# Shaping a nanobody against a Streptomyces oxidoreductase

The target is an SDR family NAD(P)-dependent oxidoreductase from Streptomyces, possibly just one domain of it. The site spans strands, neighbouring helices and short loops.

Target sequence: MPLSAYDLTGRAAFVTGAASGIGRASALLLAEAGATVHCADRDETGLRRTYDLIADAGGSSRSHPLDVTDRGQVRAAVGAAGPLDVLVAAAGIMHTSSVLETADEDLDRVLAANFKGVLYACQEVARSLTARSAPGSLITMASGAVDSASAGRHRD

Starting nanobody: QVQLVESGGGPVEAGGSLRLSCAASGRIFRDAIMAWFRQAPGKEREFLSVLDGINGYTSIADSVKGRFTMSRDPAKITVYLQMNGLKPEDTAVYYCAANRFGWYPGLAKPSSYDDWGQGTQVTVSS

In silico complex, binder last:
Amino acid sequence: MPLSAYDLTGRAAFVTGAASGIGRASALLLAEAGATVHCADRDETGLRRTYDLIADAGGSSRSHPLDVTDRGQVRAAVGAAGPLDVLVAAAGIMHTSSVLETADEDLDRVLAANFKGVLYACQEVARSLTARSAPGSLITMASGAVDSASAGRHRD
Amino acid sequence: QVQLVESGGGPVEAGGSLRLSCAASGRIFRDAIMAWFRQAPGKEREFLSVLDGINGYTSIADSVKGRFTMSRDPAKITVYLQMNGLKPEDTAVYYCAANRFGWYPGLAKPSSYDDWGQGTQVTVSS
């Protein structure tokens, strides 16, 4: 149940990483608060599940299959979403290998996804807000499980 | 059942105008992403325009930009295609289509649309 102070009726949100985990949970909560939620992820099956969960609860959403490390895809999706009020940048690759067995190449993939995904989403949503001279909230997810460059940045 | 019914087609002189209408089921009109396509004889269906009624997203094909305008009337559950400056090359069957699940990539592709009308013929004489 959303708090009344967080009523988002008439607002729009963009959520990366929305096919599972914290991103899906964020998308569900934002939709419950009344926002139209634009859900972005590369996992199309997971996106369909998030769409179904939102629709079953009476909420509104749109689905954007995309790779967050591809700026062009992120730009196209943010442009298609129109005016946005909230960004939740929750995309990332969770690596299931033990710490002792994590290959350098797997670590590089996790860092690229966490850094580029957050950066591109923030840049494109900020361009949209700036072009409208509108306030907005950019929420980034810092993983405590990885040494990500995004974990050290100040973002509101 | 979802039904889309196009109307407003017919013969028209080059340089003339027509407005096509697409009547849709109530829920589809309010929530669906709606598009117009056309198909000339022997050709593939060509994307013309798309409108997402929830967020106002719209796009129009370069080939008809400046001449065709897509709009909707939520009170009548109707989507329109206003066509001005018609040319013989615009002769085709015009189709209304609906993407009812709100799935964004590929909105210019016919495969992105679940529901289609029967089409209305537009014939532009020189």

Numbering is sequential along each chain, not an antibody scheme. Target residues at the site include strand positions T36 and S61 to P65, helix positions E44, Y51, A80 and A81, and loop position S60. Every structure and outcome here is a model's prediction, untested by experiment.

Each round changes the binder and compares it with the reference, the best design so far.

## Round 1: I to L at position 54, F to S at 101, W to S at 103

Problem: Is this variant likely to gain or lose affinity?

Solution: It is likely to gain, and becomes the reference. In CDR2, L54 keeps isoleucine's contacts with target T36 and R62 and adds S60. In CDR3, F101 lay against target Y51, and W103 against E44, L47, R48, S63 and P65, whereas the serines only graze the target. Those rings seem dispensable, though no single change can be credited.

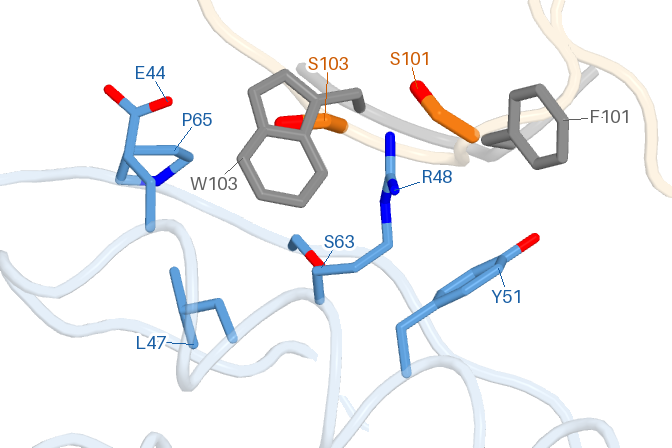
W to S at 103 and F to S at 101 near target E44, R48, Y51 and P65, with old side chains gray, new ones orange and target residues blue. Each close-up shows one of several predicted models, with close polar atoms joined by dashes; the discussion ignores those that don't recur across predictions.

## Round 2: D to S at position 31, L to F at 54, G to I at 102, S to H at 103

Problem: Is tighter or looser binding predicted?

Solution: Much looser, with no reliable placement of the binder. In the reference, the backbones of D31 (CDR1) and G102 (CDR3) hydrogen-bond to target R62 and S63 respectively. Added bulk at 54, 102 or 103 may crowd that strand.

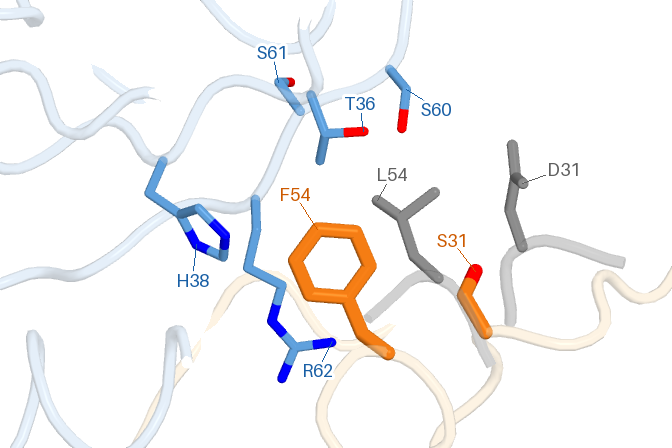
L to F at 54 and D to S at 31 near target T36, S60 and R62.

## Round 3: A to H at position 32, D to E at 52, N to G at 55, S to G at 101

Problem: Would these changes disrupt binding?

Solution: Yes, severe disruption is predicted, and the binder's position becomes uncertain. In CDR2, D52 forms a salt bridge with target R62, and N55 hydrogen-bonds to the backbone of target A80 and A81. Glutamate may overreach, and glycine lacks asparagine's amide.

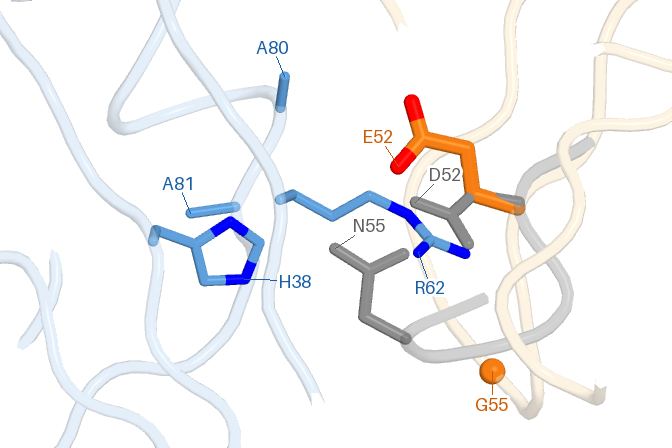
N to G at 55 and D to E at 52, overlaid on the reference pose near target R62, A80 and A81.

## Round 4: D to E at position 31, S to Y at 101, G to N at 102, Y to W at 104

Problem: Is affinity likely to rise or fall?

Solution: It is likely to fall sharply, despite new contacts. E31 hydrogen-bonds to target S60 and N102 to Y51, while Y101 meets R48 and Y51. Binder R27 and F29 also reach target D56 and A55.

However, W104 loses tyrosine's contact with target R62, and CDR2 gives up contacts with S60, A80 and A81. The larger residues may shift the binder at CDR2's expense.

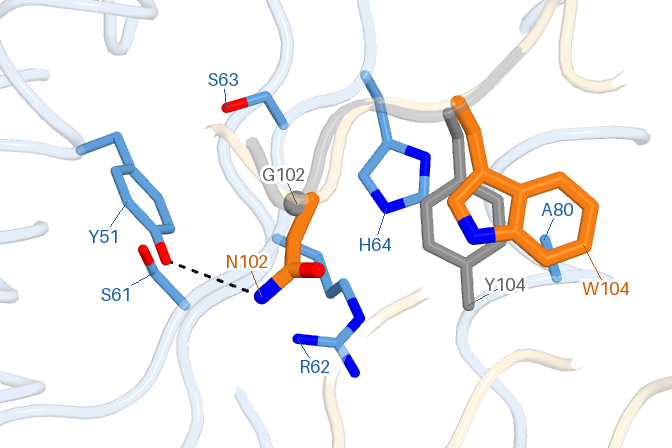
Y to W at 104 and G to N at 102 near target Y51, R62, H64 and A80.

## Round 5: I to M at position 33, L to A at 54, G to E at 102, Y to W at 104

Problem: Should we expect tighter or looser binding?

Solution: Far looser is expected, and no trustworthy complex emerges. Binder I33, L54 and Y104 all flank target R62 in the reference, so replacing them together may dismantle its snug surroundings.

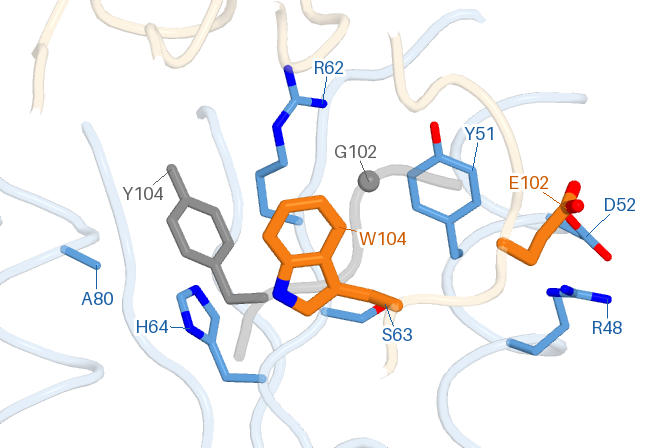
Y to W at 104 and G to E at 102, overlaid on the reference pose near target Y51, R62 and H64.

## Round 6: D to S at position 31, D to R at 52, Y to H at 104

Problem: Would binding suffer?

Solution: Yes, heavily, according to the model, which cannot dock this variant convincingly. R52 replaces the acidic partner of target R62 with a like charge, probably repelling it. Histidine also offers less surface than Y104 presents to target R62, H64 and A80.

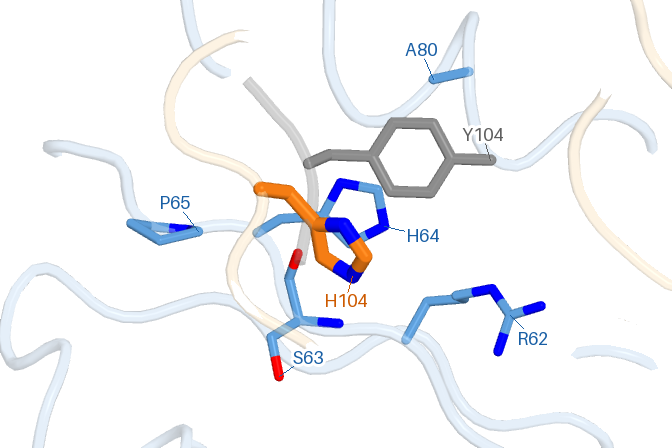
Y to H at 104, overlaid on the reference pose near target R62, H64 and A80.

## Round 7: I to P at position 33, N to D at 99, S to F at 101, A to E at 108

Problem: Is a gain or loss of affinity likely?

Solution: A large loss is likely, with no dependable binding geometry. Binder N99 and A108 have no lasting target contacts to lose. Proline may distort the backbone where I33 meets target R62, but the cause is unresolved.

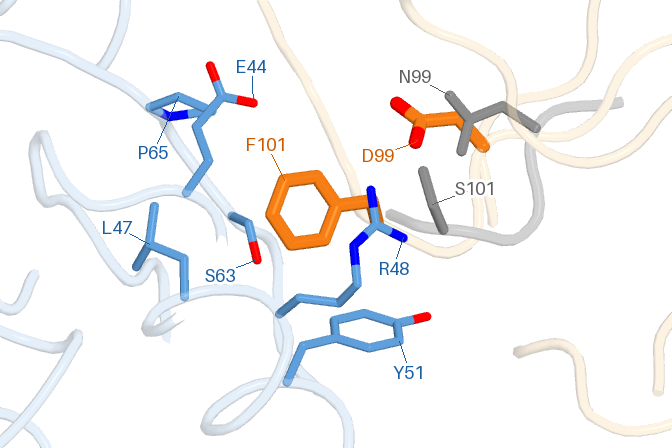
S to F at 101 and N to D at 99, shown with target E44, R48 and Y51.

## Round 8: I to T at position 28, G to P at 53, A to D at 108, S to A at 112

Problem: Does the model suggest a tighter or looser hold?

Solution: It predicts a tighter one, and all four changes enter the reference. None of these positions steadily touched the target before, and only P53 now brushes R62. Binder P105 meanwhile eases away from target P65. Proline might stiffen CDR2 helpfully, but the contacts do not explain the gain.

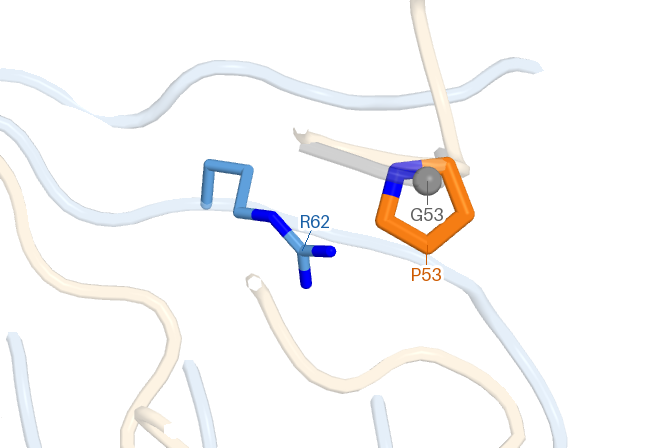
G to P at 53 beside target R62.

## Round 9: G to E at position 102

Problem: Would this change alone disrupt binding?

Solution: Yes, binding is predicted to weaken. E102 keeps the backbone bond to target S63 and adds a hydrogen bond to Y51 and a salt bridge to R62. Yet binder R100 loses its backbone hydrogen bond to Y51. Fitting a side chain here may cost more than the new bonds repay.

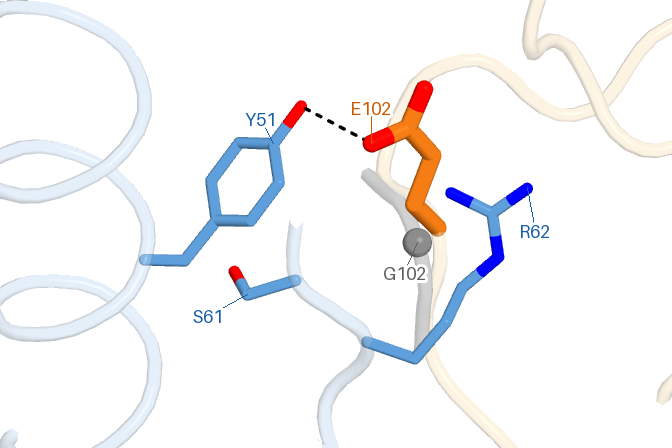
G to E at 102 near target Y51, S61 and R62.

## Round 10: G to I at position 102

Problem: Is this variant likely to gain or lose affinity?

Solution: It is likely to lose a great deal. I102 retains the backbone bond to target S63 and presses against Y51 and R62. Since charged and hydrophobic replacements both fail, this spot probably needs glycine's small size or backbone freedom.

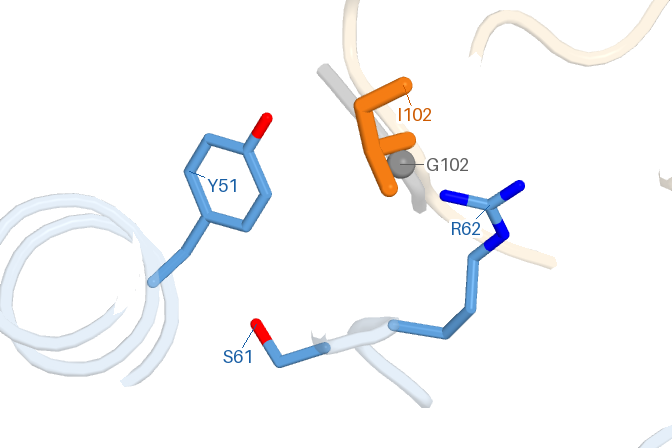
G to I at 102 near target Y51, S61 and R62.

## Round 11: D to S at position 52, G to L at 102, Y to L at 104

Problem: Is the predicted binding tighter or looser?

Solution: Much looser, with no credible docking. S52 cannot form the salt bridge to target R62. The leucines add bulk at one position bonded to the backbone of target S63 and remove the aromatic ring at the other. Any of these could contribute.

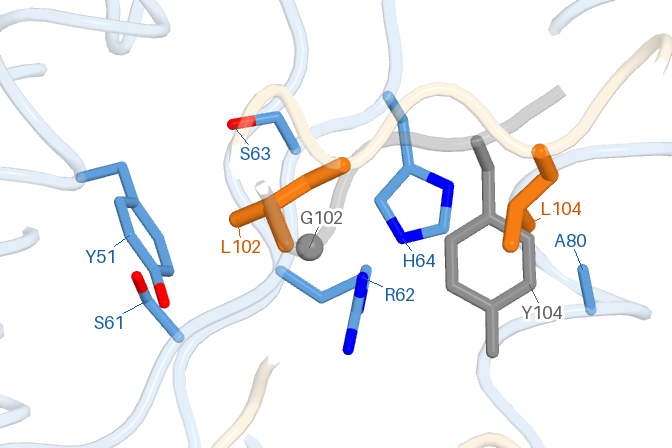
Y to L at 104 and G to L at 102 near target Y51, R62, S63 and H64.

## Round 12: I to V at position 33, L to Q at 54, S to Y at 101

Problem: Would these changes undermine binding?

Solution: Yes, a large drop is predicted. The shorter V33 scarcely reaches target R62, and Q54 hydrogen-bonds to R62 but loses S60. Y101 gains contact with target R48 and Y51. The additions apparently cannot replace close hydrophobic packing around R62, though the ring itself may also hurt.

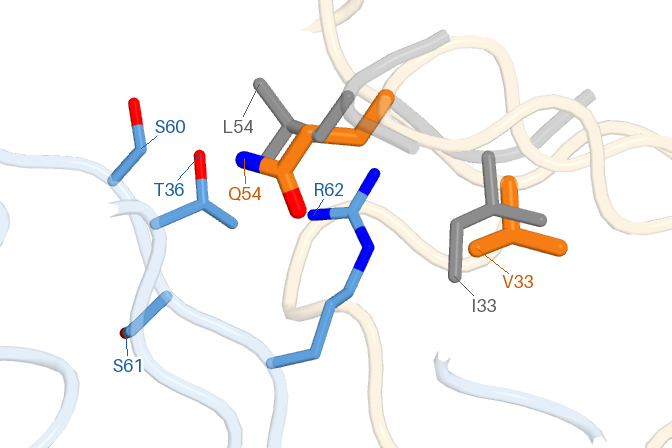
L to Q at 54 and I to V at 33 near target T36, S60 and R62.

## Round 13: L to G at position 54, G to E at 102, S to F at 103, Y to W at 104

Problem: Is affinity expected to rise or fall?

Solution: A steep fall is expected, and the model settles on no clear complex. G54 removes the side chain covering target T36, S60 and R62, while three larger CDR3 residues may obstruct backbone pairing with S63.

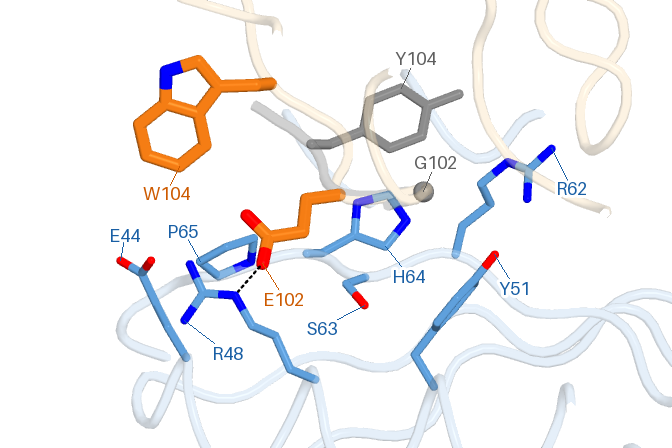
Y to W at 104 and G to E at 102 near target Y51, R62, S63 and H64.

## Round 14: D to L at position 31, A to F at 32, L to H at 54, G to I at 102

Problem: Is tighter or looser binding expected?

Solution: Far looser, and the predicted placement is unreliable. I102 is already damaging alone. The other changes alter binder residues bordering target R62, but their separate effects are unknown.

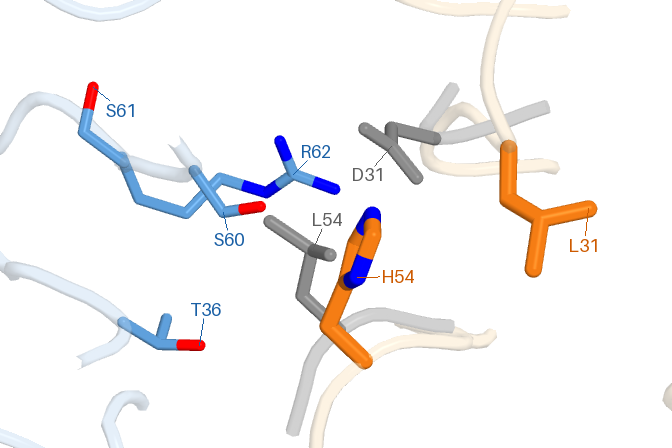
L to H at 54 and D to L at 31, overlaid on the reference pose near target T36, S60 and R62.

## Round 15: R to K at position 100

Problem: Would this change disrupt binding?

Solution: No, predicted binding looks about the same, and the reference keeps R100. Both residues hydrogen-bond to target Y51 through their backbone, which probably explains why these positive side chains are interchangeable.

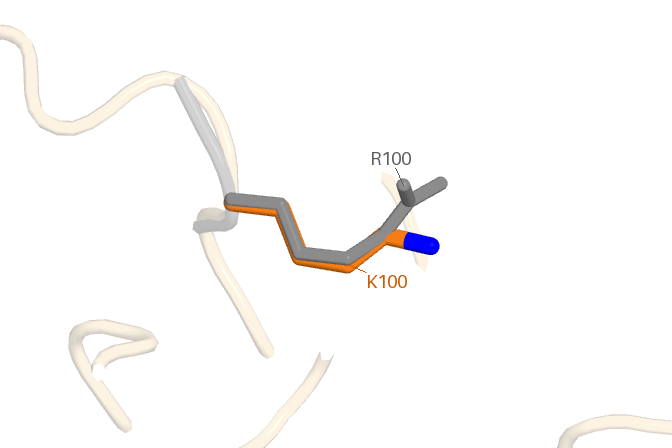
R to K at 100, with no target residue close enough to be drawn.

## Round 16: P to S at position 105

Problem: Is this variant likely to gain or lose affinity?

Solution: It is likely to gain, and the change is kept. Binder P105 only skims target P65, whereas S105 rests against it. Removing proline's backbone constraint may let CDR3 settle closer.

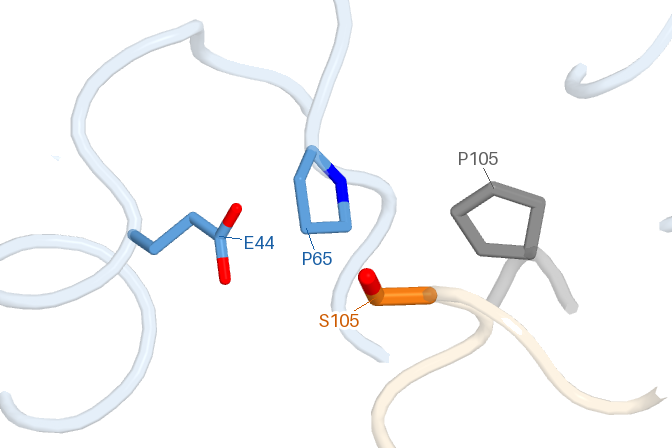
P to S at 105 near target E44 and P65.

## The final design

The best design combines the changes from rounds 1, 8 and 16. It is predicted to bind far better than the starting nanobody, with a confidently modelled interface.

Final sequence: QVQLVESGGGPVEAGGSLRLSCAASGRTFRDAIMAWFRQAPGKEREFLSVLDPLNGYTSIADSVKGRFTMSRDPAKITVYLQMNGLKPEDTAVYYCAANRSGSYSGLDKPSAYDDWGQGTQVTVSS

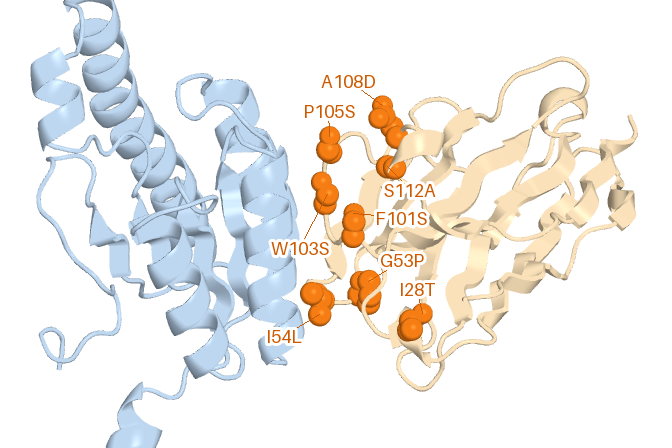
The final complex, with the target pale blue, the binder pale orange and side chains that differ from the start as orange spheres.

## What this target wants from a binder

The predictions favor surrounding target R62 with an acidic D52, hydrophobic I33 and L54, aromatic Y104 and a backbone hydrogen bond from D31. Binder G102 and Y104 pair with the backbone of target S63, while N55's amide and Y57's ring hold the helix end at target A80 and A81. Binder position 100 reaches target Y51 through its backbone and accepts arginine or lysine.

The clearest preferences, from single changes, are glycine at 102 and serine over proline at 105. Serines at 101 and 103, proline at 53 and the residues around target R62 have support only from grouped changes.

The predictions argue against a side chain at 102 and, less certainly, against bulky rings at 101 and 103 or losing the salt bridge at 52. Extra contacts alone are a poor guide: several variants add them and still fare worse.